# Shaping a minibinder against a Bacteroidota acetyltransferase

The binder covers a surface built from helices, strands and loops, where aromatic and aliphatic side chains lie among charged ones. That surface belongs to a GNAT family acetyltransferase from Bacteroidota, and the binder is an 87-residue miniprotein.

Target sequence: MIKINPTRRISEREKEGVYKLWNQEYPKNLRYSCMEDFEIYLSELIEPAHFFLMEDGVILGWAFKFKRDEATWIAVILDSKIHGRGFGSALLDELKVDEELLNGWVVEHNTYLRANGKPYQSPIGFYLKNGFIVLPEKRLESPHLSAVQLQWRKIG

Starting design: GVELRSRDGRRFRVSLRRIRPARPGDLTEEEHLRVIREMLQATAAAGQAPETLAELRRLIGDLQDLFPPFFAELRRNGFEVEAEELN

Folding the sequences together gives this model.
């Protein structure tokens, strides 16, 4: 049975699971070379909240939110084998609880590769279907990765 | 460091502050600054160069959010990113 487990503290087992998920699913240019670097990233998140999608003790999805400059930022990573089954939307629903405004970065094209050589598919359509809008003037460019800002605002 | 200039002539510098002694195997300050310079140059070429110190600090935060492994490695190698306005 697949369940969503909220936590404010990541256990060592959970950390190992999401480290693997990150390096497996994200573009290879975002890959961590070692756990120590991933631990540094996690340790620097402000007021984090984590949500794990679990099946039989295995982490298949990770969503989290944190504060930066008094704004709330999010990320969602799913194991590619469970894409298209509504689990990403369920994780986004958890992120939206008690929030008025959420921000995220998204790669809007499919030209990047994951570490295994398969394409990284842009999640932009997923976010748009879940009530996010693109902020087109909030683009960030680099030689190895480009992204645009997405925003969700609670209605009524 | 990497120096930047706004349209109205304000000058900024992005630099690395060492927060621990260097160890064998650490990447150098120059290696990290080269990547930061490339990021800042790409941002400027896209028309999004900062005009104020506050905008520069926001840009650095955005870069850290988009490219966390690079900045985590930078911190593991004993550096912290700083931005300042020059007189």

All structures here are computed, and so is every verdict on whether a change strengthens, weakens or maintains binding. Each step alters the incumbent, the best design so far, and is compared with it.

## Leu59 to Tyr and Pro68 to Glu

What follows from placing tyrosine in the binder's second helix and glutamate in its third? The modelled interface deteriorates sharply. Leu59 only grazes the target's Leu140, whereas Pro68 rests against its Trp22 and Tyr41. A charged group probably suits that aromatic patch poorly, but the variant has no reliable pose, and either change could be responsible.

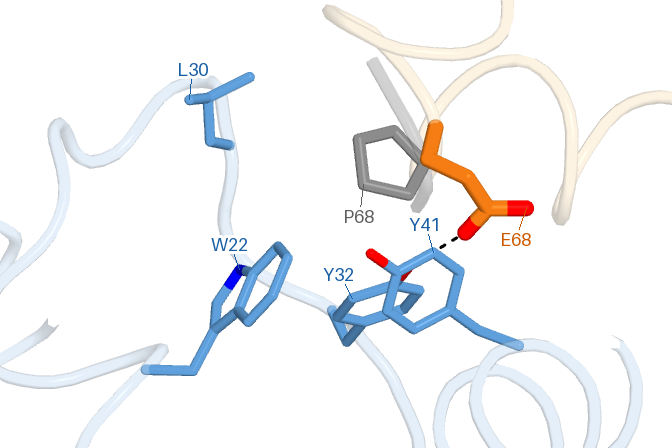
Pro68 to Glu beside the target's Trp22, Leu30, Tyr32 and Tyr41, with the old side chain gray, the new one orange and target residues blue. The close-ups each come from a single predicted structure, whose polar contacts are dashed; the discussion ignores those that don't recur across predictions.

## Glu73 to Asn

How does the third helix respond to losing a negative charge? The change is predicted to be very harmful. Glu73 lies near the target's Asp37, so a neutral amide might be expected to ease repulsion. Instead, the binder can no longer be placed with confidence, which the contacts do not explain.

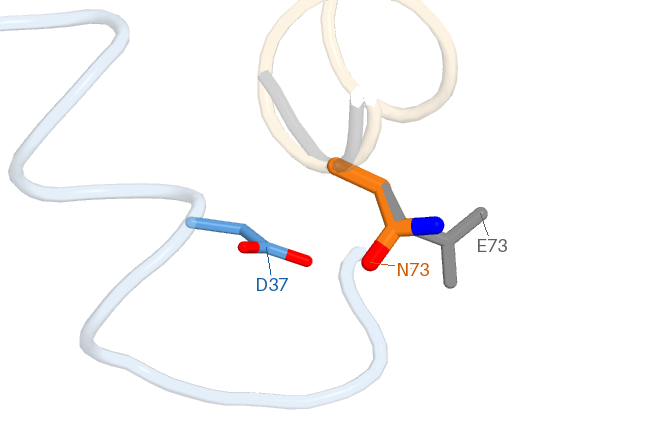
Glu73 to Asn near the target's Asp37, with the variant laid onto the earlier pose.

## Ala42 to Met and Gln48 to Glu

What about methionine in the first helix and an acid in the loop after it? This variant is predicted to bind far worse. Ala42 touches the target's Ser142, and methionine also reaches Glu141 and Pro143. Gln48 brushes the target's Glu137 and Arg139, while glutamate holds no lasting contact. Crowding at 42 or the new charge at 48 could be at fault.

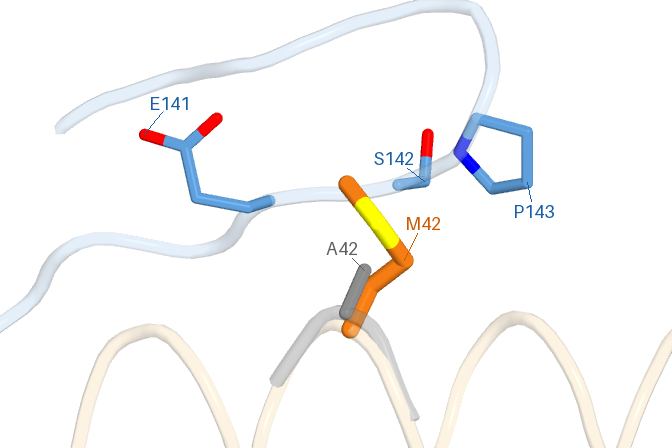
Ala42 to Met with the target's Glu141, Ser142 and Pro143.

## Ala42 to Ile and Gln48 to Asn

How do isoleucine and asparagine fare at those positions? They bring a predicted loss. Ile42 extends alanine's contact to the target's Glu141 and Pro143, and Asn48 hydrogen-bonds to the backbone of its Arg139. Added contacts evidently need not mean a better fit, though the pairing hides which change is costly.

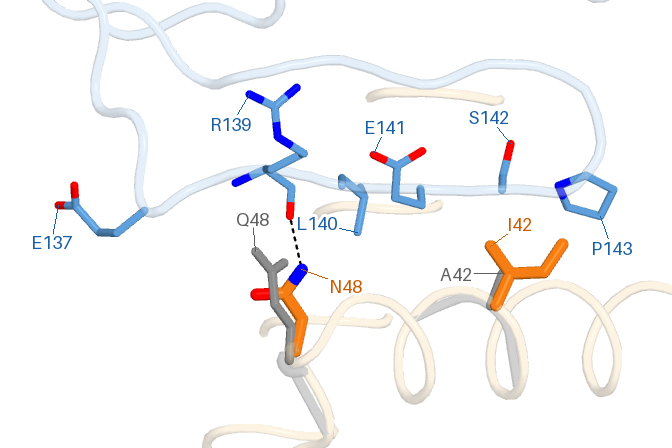
Ala42 to Ile and Gln48 to Asn beside the target's Glu137 and Arg139 through Pro143.

## Pro69 to Met and Arg75 to Lys

What happens when the third helix takes methionine and lysine? The pair is predicted to diminish binding greatly. In the incumbent, Pro69 nestles against the target's loop at Leu30, Arg31 and Tyr32, and Arg75 forms a salt bridge with its Glu44. The variant finds no dependable pose. Lysine keeps the charge, so the lost proline ring is a plausible cause, but an unproven one.

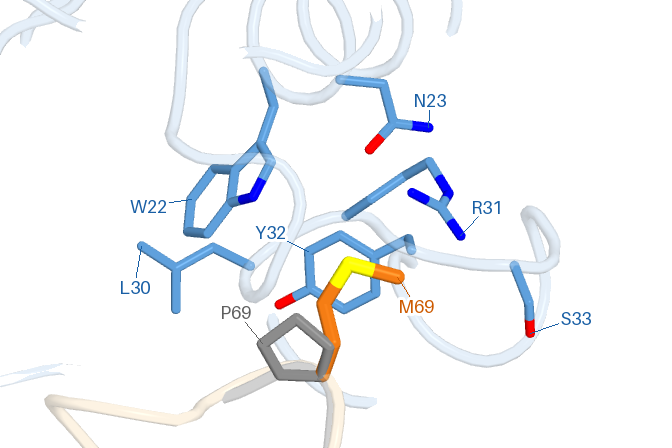
Pro69 to Met near the target's Trp22 and Leu30 through Ser33, with the variant laid onto the earlier pose.

## Thr43 to Asn

What does an amide do at this position in the first helix? The modelled interface improves. Threonine scarcely meets the target's Leu140 and Glu141, whereas asparagine lies against Glu141 and hydrogen-bonds to its backbone. The binder's Asp62 also gains contact with Leu140. Reaching farther than threonine probably lets the side chain engage this strand, and the Asn43 design becomes the incumbent.

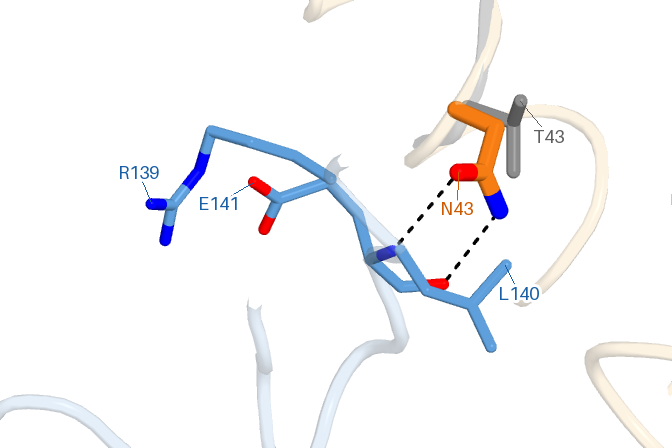
Thr43 to Asn beside the target's Arg139, Leu140 and Glu141.

## Asp62 to Leu and Asp65 to Trp

How does the second helix fare with two acids made hydrophobic? The result is a large predicted loss. Both aspartates form salt bridges with the target's Arg68. Leu62 keeps only the contact with target Leu140, and Trp65 lies on the target's Phe66, Trp73 and Trp105. The binder's Gly61 gains a backbone hydrogen bond to Arg68, but its third helix loses contacts. The new packing apparently cannot make up for the missing charge pairs.

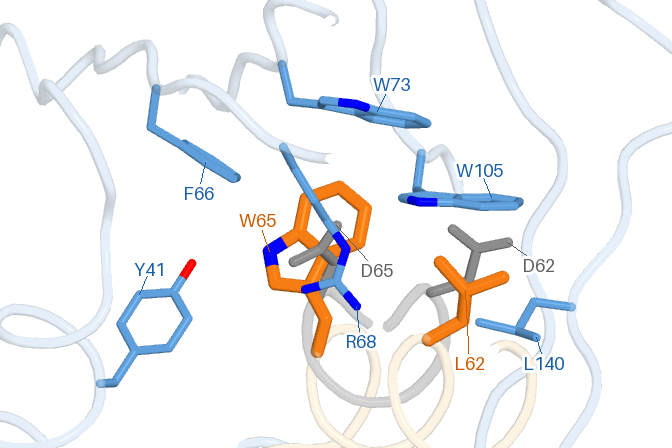
Asp62 to Leu and Asp65 to Trp among the target's Phe66, Arg68, Trp73, Trp105 and Leu140.

## Asn43 to Tyr

What if position 43 carries an aromatic ring? The change is predicted to be harmless, with no clear gain. Tyrosine gives up the hydrogen bond to the target's Glu141 and leans on Leu140 instead, suggesting that either way of engaging the strand serves. The incumbent keeps Asn43.

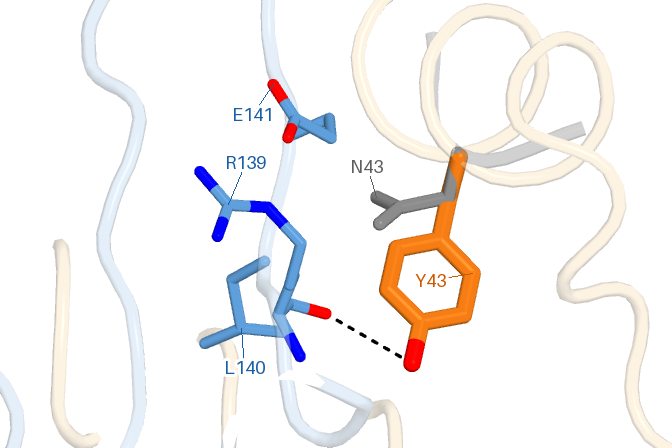
Asn43 to Tyr beside the target's Arg139, Leu140 and Glu141.

## Glu38 to Phe and Arg75 to Asn

What comes of replacing charged residues in the first and third helices? The design is predicted to bind much worse. Glu38 rests on the target's Pro143 and Arg75 pairs with its Glu44, but neither replacement keeps a stable contact, and the binder shifts. Losing holds on two separate patches may explain the movement.

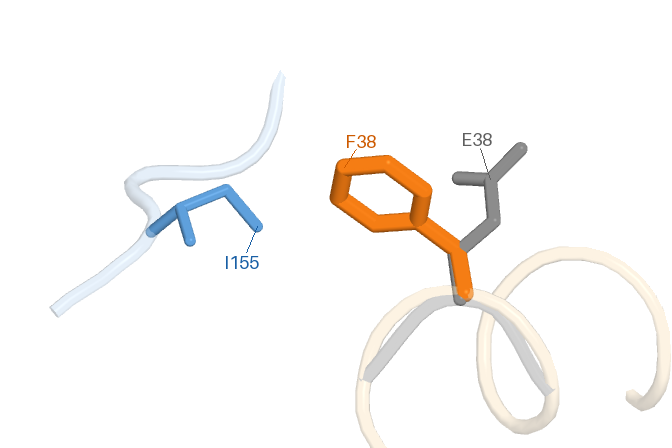
Glu38 to Phe with the target's Ile155, the old binder laid onto the new pose.

## Pro69 to Arg

How does arginine behave in place of this third-helix proline? The modelled interface deteriorates markedly. Arginine hydrogen-bonds to the backbone of the target's Asn29 and Arg31 and still touches Tyr32, but no longer packs against Leu30 and Arg31. The binder's Glu38 and Arg76 each lose a contact too. Proline's compact, rigid ring probably fits this loop better than a long, flexible chain.

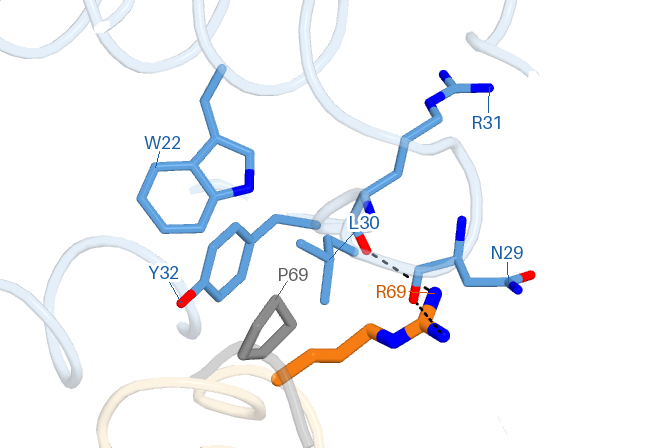
Pro69 to Arg near the target's Trp22 and Asn29 through Tyr32.

## Arg76 to Val

What is the effect of valine farther along the third helix? It is predicted to be strongly harmful. Arg76 stretches across the target's Cys34, Glu36, Asp37 and Ile40, forming a salt bridge with Asp37. Valine merely touches Asp37, so this acidic patch appears to call for length and positive charge.

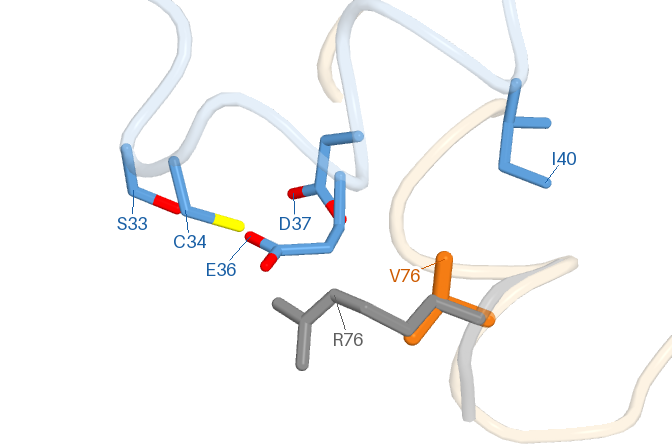
Arg76 to Val with the target's Cys34, Glu36, Asp37 and Ile40.

## Leu66 to Phe and Glu73 to Arg

What results from a ring in the second helix and a charge reversal in the third? Together they are predicted to boost binding. The binder's Phe66 keeps leucine's contacts with the target's Leu140, Leu145 and Ala147, and adds Trp105, which leucine misses in the preceding design. Arg73 only skims target Asp37 but removes a like-charge pairing. Fuller hydrophobic packing, better electrostatics or both may contribute, and both changes join Asn43 in the incumbent.

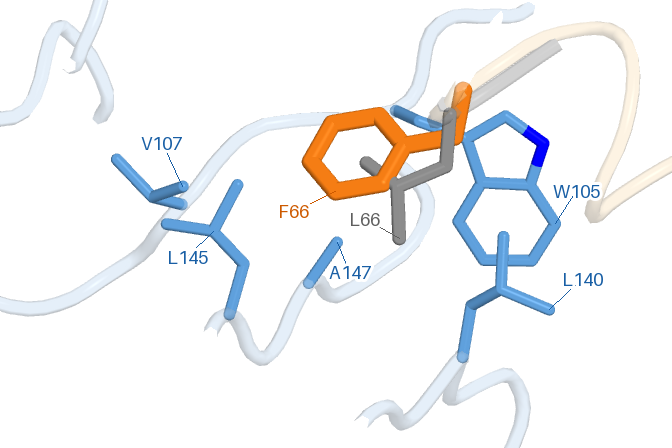
Leu66 to Phe among the target's Trp105, Val107, Leu140, Leu145 and Ala147.

## Ala42 to Ser

What does a hydroxyl do at this spot in the first helix? Predicted binding is essentially unchanged. Serine touches the target's Glu141 and Ser142, just as alanine now does, presumably because the two are similar in size. Ala42 stays.

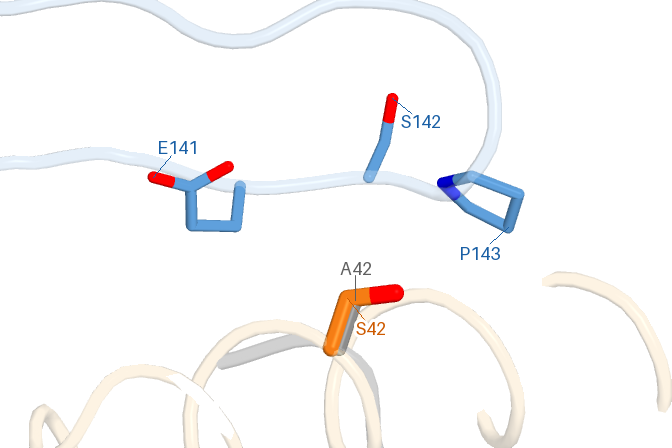
Ala42 to Ser with the target's Glu141, Ser142 and Pro143.

## Ala42 to Ile and Arg75 to Gly

How does isoleucine at 42 combine with glycine in the third helix? The combination is predicted to diminish binding. Ile42 again adds the target's Pro143, while Gly75 has no side chain to pair with its Glu44 and may loosen the helix. The lost salt bridge is a likely cost, though isoleucine could share the blame.

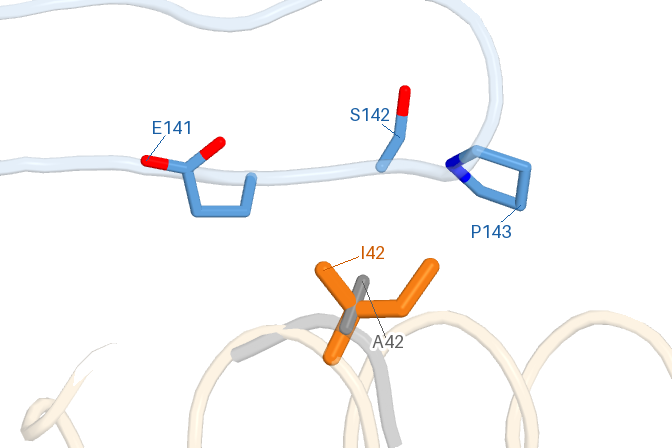
Ala42 to Ile with the target's Glu141, Ser142 and Pro143.

## Asp65 to Glu and Arg73 to Asn

What happens with a longer acid in the second helix and an amide in the third? The variant is predicted to bind worse. Glu65 retains the salt bridge with the target's Arg68 and adds contacts with its Trp73 and Trp105. Asn73 hydrogen-bonds to target Asp37, which arginine hardly reaches. These contacts do not account for the loss, although both designs with Asn73 fare poorly.

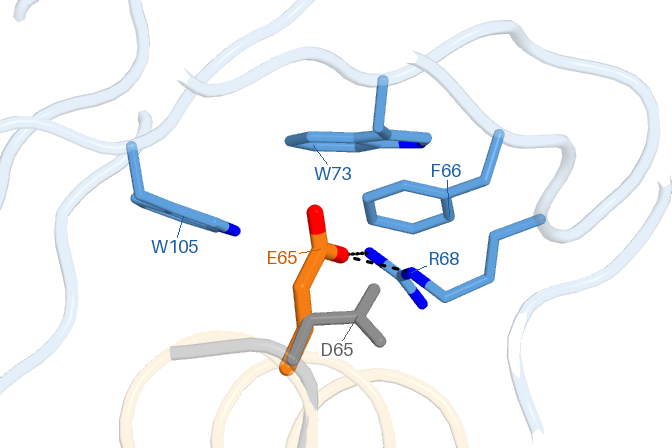
Asp65 to Glu among the target's Phe66, Arg68, Trp73 and Trp105.

## The resulting design

The best design carries Thr43 to Asn, Leu66 to Phe and Glu73 to Arg. It is predicted to bind far better than the starting design, with a confidently modelled interface.

Final sequence: GVELRSRDGRRFRVSLRRIRPARPGDLTEEEHLRVIREMLQANAAAGQAPETLAELRRLIGDLQDFFPPFFARLRRNGFEVEAEELN

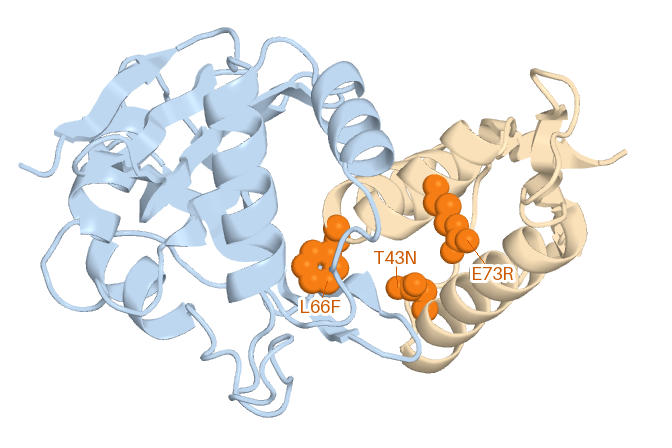
The final complex, with the target pale blue, the binder pale orange and side chains that differ from the start as orange spheres.

## What this target wants

The predictions favor a hydrophobic center with charge pairs around it. Binder position 66 fills the patch formed by the target's Trp105, Leu140, Leu145 and Ala147, with support from binder Leu63 and Phe67. Phenylalanine at 66 and arginine at 73 are favored as a pair. The binder's Pro68 and Pro69 fit against the target's aromatic residues and its Leu30 to Tyr32 loop.

For charge, the models favor binder Asp65 opposite target Arg68, with Asp62 alongside, and binder Arg75 and Arg76 opposite target Glu44 and Asp37. Only Arg76 among these is tested alone. In the first helix, alanine or serine suits position 42, and asparagine or tyrosine suits 43.

The predictions discourage replacing the prolines, removing the salt bridges and putting asparagine at 73. They also lean against bulk at 42, although it is only tried alongside other changes. Extra contacts alone are a poor guide, since several variants gain them and are still predicted to bind worse.